Side-chain replacements in a minibinder against a DUF7480 domain-containing protein

Target, a DUF7480 domain-containing protein from Enterobacterales: MNRIILVGTLALLLAGCMHMNDPRPKNYAANITVVDNHVCVRVQPEGDERLAGVIIEEIGNANAILGKHFTDNEMPAVTAATCIPDDNYKFEDGKSYGVSVTLLSPDKRNKGLEPAARLFGVGFSVRNENGIIQVVPAR

Starting binder, 68 residues: DAFDEFRYFFYYFYGVELKPEDLKLAKEDENKKIYVAKFKKGDKKYLVTLILKKDGSKYIDFKIKRIN

Folding the sequences together gives this model.
């Protein structure tokens, strides 16, 4: 009787420990600038992180979410000095956008370490005056 | 495979687990396969469309739209 109750209590405690941290990555801020008259999103990679995906959303347009996901074997290198590739996405005058970037550490993923991915985001508005592109970060 | 890696990525970005059985082949031609899946987040319903090229590319282009 008492041993059955203790085993049940211990099993519940072990099940409680299995409710550990949310595996989803923390949200980090990406940087937004203009380089050579193009929108430039930059992130700060750590360790062996590579580009796992990019999502571009026009704010207020639920039909205008586009993304690209790279498989582990084809993840582009990324540095803090280079712009995240956007496939020549047309950022239009007077519109606002959100860009999300996922970096993945192959080493952490292969070792089962969490979080193996980090998510970066930035919101901004675009102005294009006489062919000169400007961005205004949200807030 | 590429779907497993995409589903891992999608979980981290949208907090949604796409099951393999939710991905339906919508179109296939000599150059590509197009899969669709529906998912919910809160009371909103979405369709994700995946474009897989048959040219050896190791990426998936995708689109998401709200359907309700």

The binder's fourth strand paired with the target's strand from Ile65 to Phe70. Its first helix lay across the adjoining sheet, around target Ile55, His69 and Thr102, and reached target Arg109 and the loop around Arg24. All structures and binding outcomes were computed, and none came from experiment. The starting design served as the first lead.

Round 1. The Lys65Arg variant's predicted binding paralleled that of the current lead, which was retained. Both side chains rested against target Asn63, suggesting that either long, basic residue suited this end of the binder's strand.

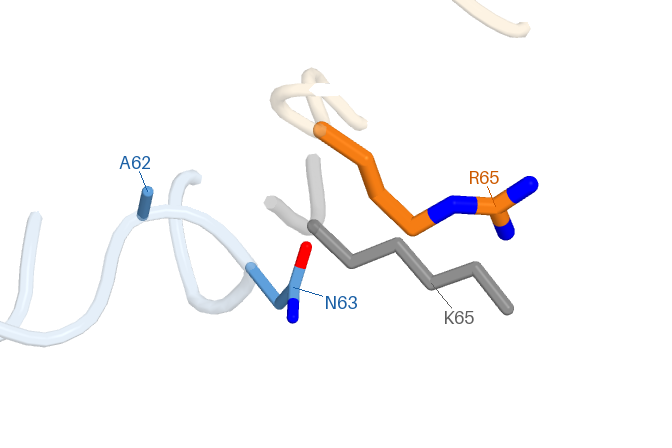
Lys65Arg beside target Ala62 and Asn63, with the old side chain gray, the new one orange and target residues blue. The close-ups each come from a single predicted structure, whose polar contacts are dashed; some don't hold up in repeat predictions, and the text doesn't count them.

Round 2. Applied to the current lead, Phe62Tyr disfavored predicted binding and was dropped. Tyrosine kept the backbone hydrogen bond to target Gly67 and the packing on Gly67 and Lys68, but lost Ile55. The binder shifted, drawing its Phe9 away from target Gly53 and Thr102, and its Tyr8 from Arg109. The added hydroxyl may have fitted poorly against this largely nonpolar surface.

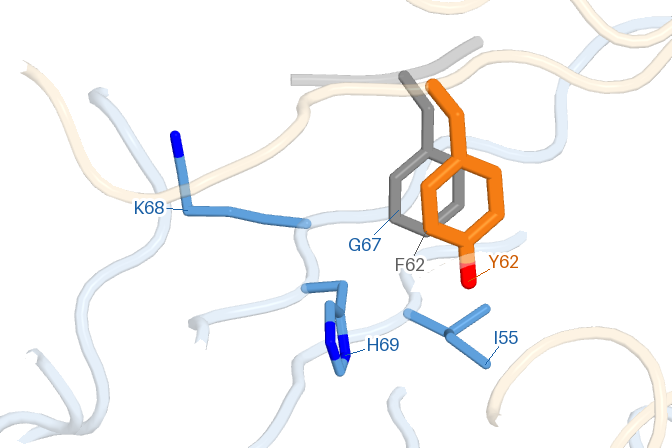
Phe62Tyr with target Ile55, Gly67, Lys68 and His69.

Round 3. After Ile60His, the modelled interface was plausibly less stable, and the lead stood. Histidine preserved the backbone hydrogen bond to target His69 and added packing on Thr71, while binder Lys58 lost a hydrogen bond to Thr71. Isoleucine, being β-branched and hydrophobic, may have supported the binder's strand better.

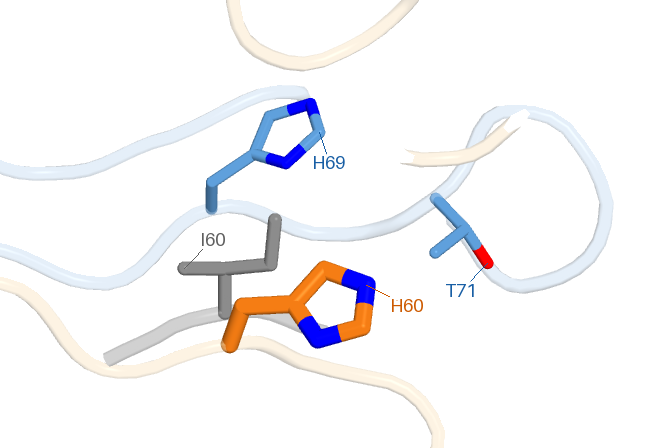
Ile60His next to target His69 and Thr71.

Round 4. Lys58Gly was predicted to strengthen binding and became the current lead. Glycine gave up the lysine's contact with target Glu74 but kept the backbone hydrogen bonding to Thr71. The contacts did not explain the gain, although glycine's conformational freedom may have eased the loop leading into the paired strand.

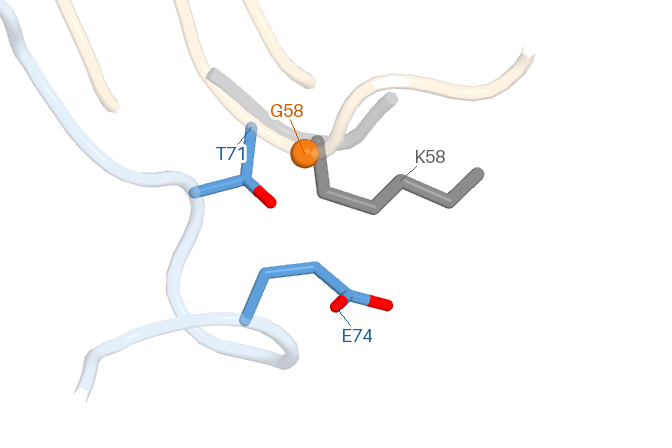
Lys58Gly with target Thr71 and Glu74.

Round 5. The result for Phe62Met was much poorer predicted binding, and it was discarded. Methionine still touched target Ile55 and hydrogen-bonded to the Gly67 backbone, but no longer packed on Lys68. Hydrophobicity alone appeared insufficient, perhaps because a flexible chain could not cover the flat surface over Gly67 as a ring did.

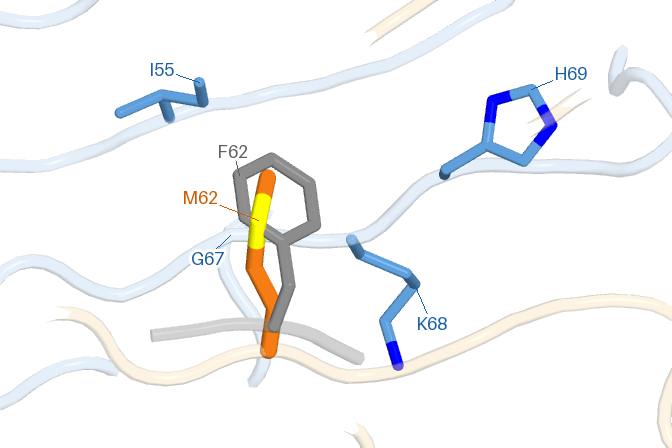
Phe62Met among target Ile55, Gly67, Lys68 and His69.

Round 6. Carrying Lys41Glu, the binder formed a predicted interaction that matched that of the current lead, which stayed. The lysine had only grazed target Pro23, and the glutamate only grazed Leu13. The binder shifted, trading some helix contacts for others, but charge at this peripheral position seemed to matter little.

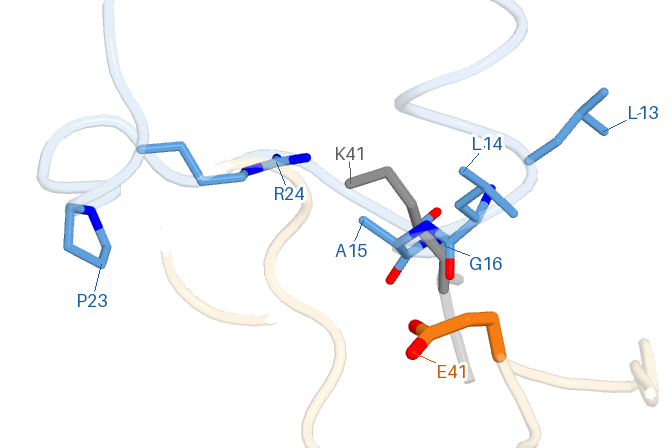
Lys41Glu with target Leu13 to Gly16, Pro23 and Arg24.

Round 7. The Phe62Glu variant fell far short of the current lead in predicted binding and was rejected. No reliable bound arrangement emerged, so its contacts could not be assessed. A carboxylate was probably costly to bury where the ring had covered target Ile55 and Gly67, even with Lys68 nearby.

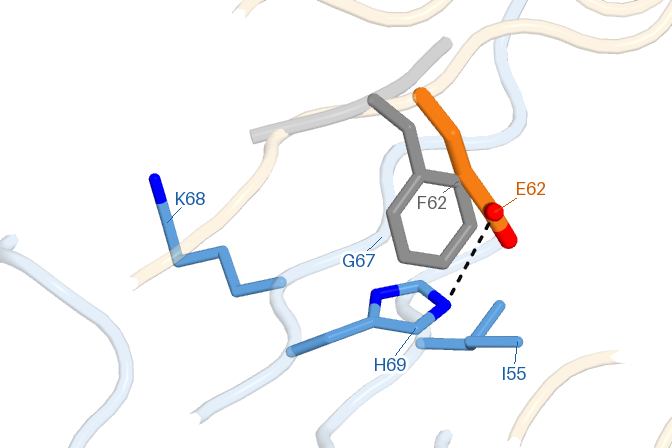
Phe62Glu at the site formed by target Ile55, Gly67, Lys68 and His69.

Round 8. Introduced into the current lead, Phe6His strongly disfavored predicted binding and was not kept. Phenylalanine had packed against target His69, whereas the variant could not be placed on the target with confidence. The smaller, more polar ring may have weakened that packing or the helix's seating within the binder.

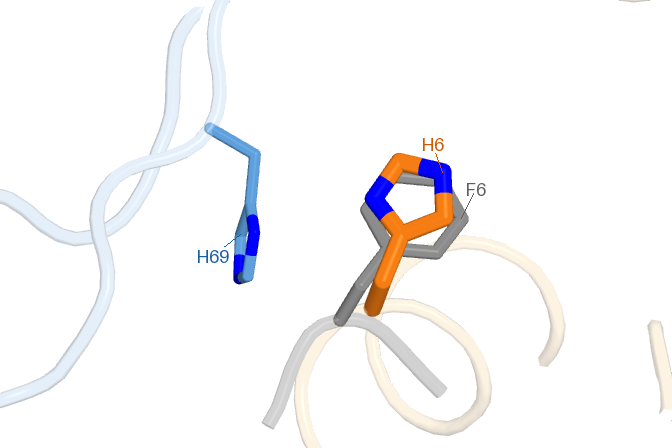
Phe6His and target His69.

Round 9. With Asp61His, the predicted interface was plausibly less stable, leaving the lead unchanged. Aspartate had formed a salt bridge with target Lys68 despite lying near the like-charged Asp87. Histidine packed on Lys68 and hydrogen-bonded to Asp87, and the binder shifted. The salt bridge was apparently worth more than relief from that repulsion.

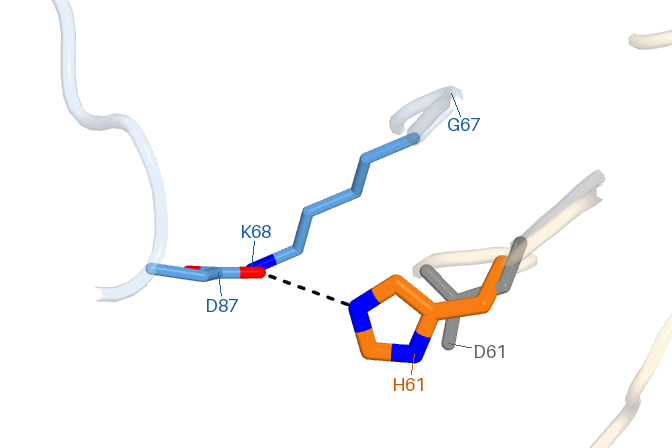
Asp61His with target Gly67, Lys68 and Asp87.

Round 10. Phe62Val was predicted to weaken binding severely and was set aside. The complex could not be modelled with confidence. Valine suits strands but was probably too short to span target Ile55, Gly67 and Lys68. Together with the tyrosine, methionine and glutamate variants, this suggested a need for a large, flat, nonpolar side chain.

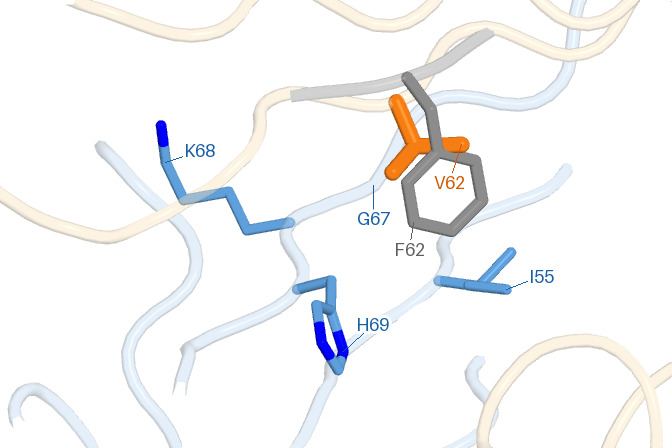
Phe62Val in the vicinity of target Ile55, Gly67, Lys68 and His69.

Round 11. The result for Tyr8Glu was improved predicted binding, and it joined Gly58 in the current lead. Tyrosine had packed against target Arg109, whereas glutamate formed a salt bridge with it. The charge pairing plausibly outweighed the contacts that binder Tyr12 lost with target Ala117 and Leu119.

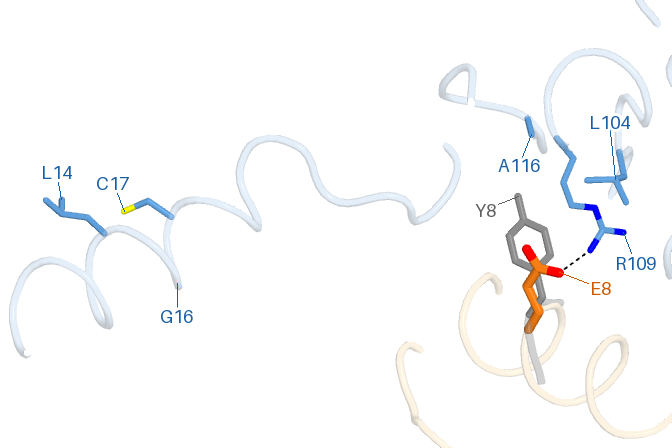
Tyr8Glu with target Arg109 and the surrounding Leu14, Gly16, Cys17, Leu104 and Ala116.

Round 12. Carrying Ile60Gln, the binder formed a far weaker predicted interaction than the current lead, which was kept. The backbone hydrogen bond to target His69 persisted, so the contacts offered no explanation. As with histidine, a polar side chain may have deprived the strand of isoleucine's hydrophobic support.

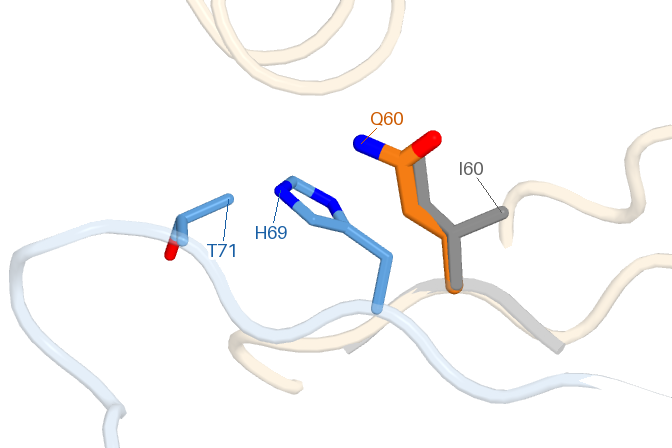
Ile60Gln beside target His69 and Thr71.

Round 13. The Tyr59Arg variant greatly underperformed the current lead in predicted binding and was dropped. Arginine retained the packing on target Lys68 and Phe70 and gained a salt bridge to Asp87, but placed positive charge beside Lys68. Binder Asp61 lost its salt bridge to that lysine, and binder Arg66 lost its backbone pairing with target Ala62. The new charge pair thus seemed to come at the expense of the rest of the strand.

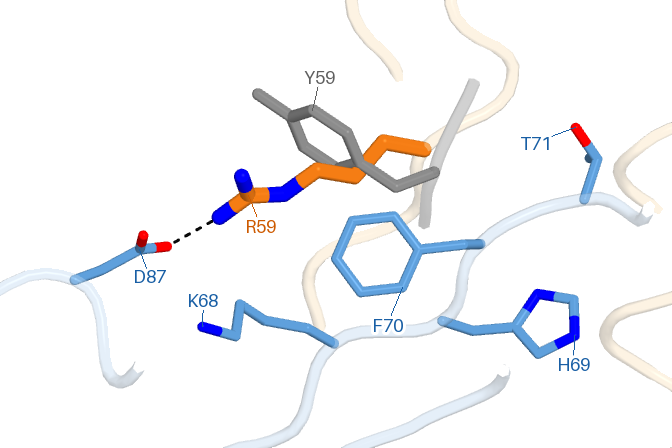
Tyr59Arg with target Lys68 to Thr71 and Asp87.

Round 14. Applied to the current lead, Phe13Asn favored predicted binding and was carried forward. Phenylalanine had packed on target Ile55, Ser100 and Leu119. Asparagine kept only the Ile55 contact and added a hydrogen bond to Thr102. A small amide may have suited this hydroxyl-bearing patch better than a bulky ring.

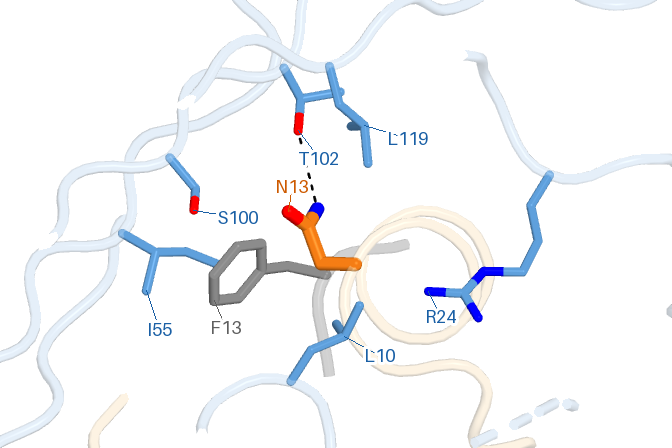
Phe13Asn with target Leu10, Arg24, Ile55, Ser100, Thr102 and Leu119.

Round 15. After Gly15Trp, the modelled interface was plausibly as stable as before, and the lead did not change. Glycine had scarcely reached target Arg24, while tryptophan packed against it, and binder Asn13 gained a hydrogen bond to target Ser100. These additions brought no evident benefit, perhaps because the loop lay at the rim of the site.

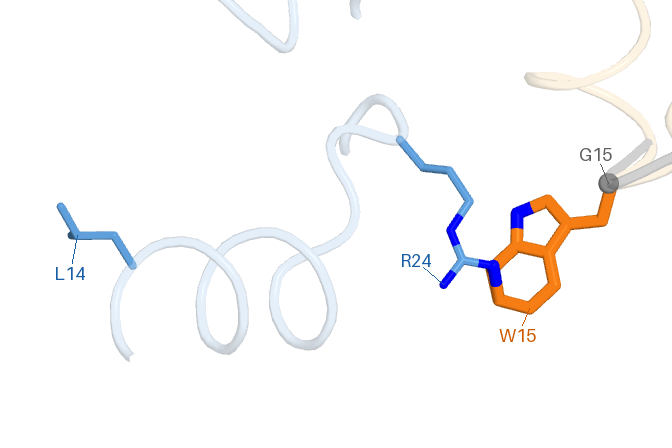
Gly15Trp near target Leu14 and Arg24.

Round 16. Arg66Gln was predicted to leave binding essentially unchanged and was not adopted. Both residues packed on target Ala62 and paired with its backbone. The interaction apparently depended on the main chain and did not need the positive charge.

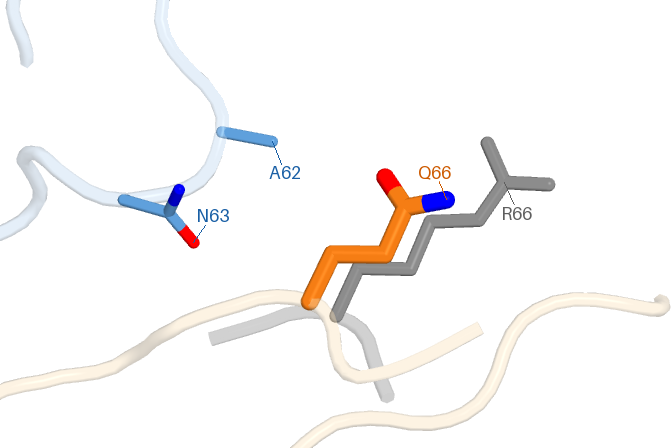
Arg66Gln alongside target Ala62 and Asn63.

Round 17. The result for Ala2Tyr was largely unaffected predicted binding, so the lead remained. Tyrosine packed on target Thr71, which alanine had only brushed, and binder Tyr11 gained a hydrogen bond to target Arg24. Extra bulk at the start of the helix seemed tolerated but unnecessary.

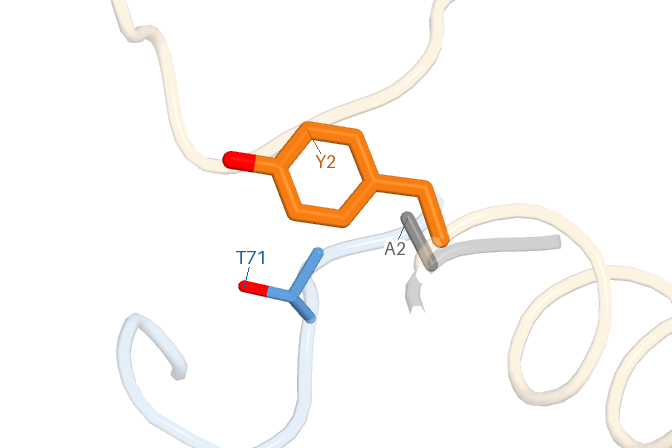
Ala2Tyr and target Thr71.

Round 18. Carrying Glu5Thr, the binder formed a predicted interaction comparable to that of the current lead, which was retained. Glutamate had packed on target Asp72 and hydrogen-bonded to its backbone, despite their like charges. Threonine hydrogen-bonded to target His69 instead, and nearby helix residues gained contacts. The gains and losses appeared to cancel.

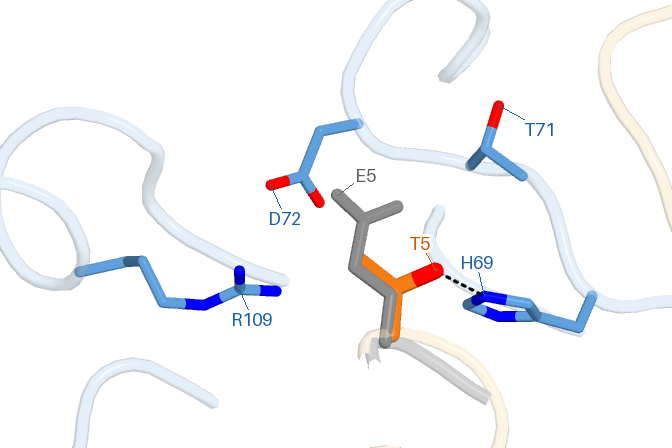
Glu5Thr with target His69, Thr71, Asp72 and Arg109.

The best design overall was Tyr8Glu/Phe13Asn/Lys58Gly. Its interface was modelled with confidence, and its predicted binding was far better than that of the starting binder.

Final sequence: DAFDEFREFFYYNYGVELKPEDLKLAKEDENKKIYVAKFKKGDKKYLVTLILKKDGSGYIDFKIKRIN

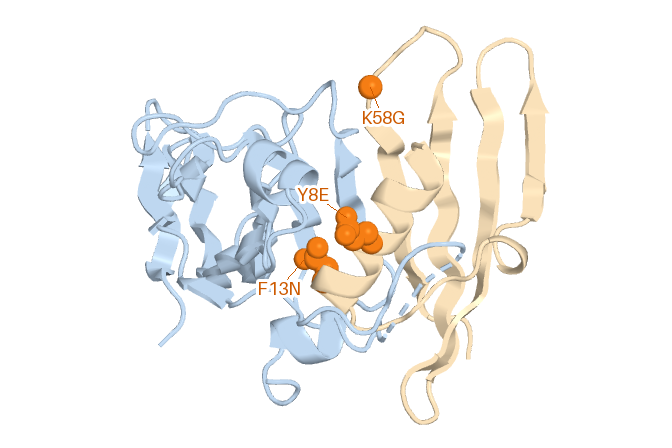
The final complex, with the target pale blue, the binder pale orange and side chains differing from the start as orange spheres.

Against this target, the predictions favored a binder strand paired through its backbone with target Ala62, Ile65, Gly67, His69 and Thr71. Along that strand they favored phenylalanine at binder position 62, spanning target Ile55, Gly67 and Lys68, and isoleucine over polar residues at 60. They also preferred tyrosine at 59 against target Lys68 and Phe70, aspartate at 61 opposite Lys68, and glycine in the loop at 58.

On the binder's helix, they favored phenylalanine at position 6 against target His69, an acid at 8 facing target Arg109, and a small hydrogen-bonding residue at 13 near target Thr102. Binder Phe9 and Tyr12 also packed on the target but were never varied. Binder positions 2, 5, 15, 41, 65 and 66 each accepted the one alternative tried, without clear gain.

The changes to avoid, by these predictions, were any of the tested departures from binder Phe62, polar residues at 6 or 60, positive charge beside target Lys68, and loss of the salt bridge to that lysine. Added contacts at the rim were not enough to improve predicted binding.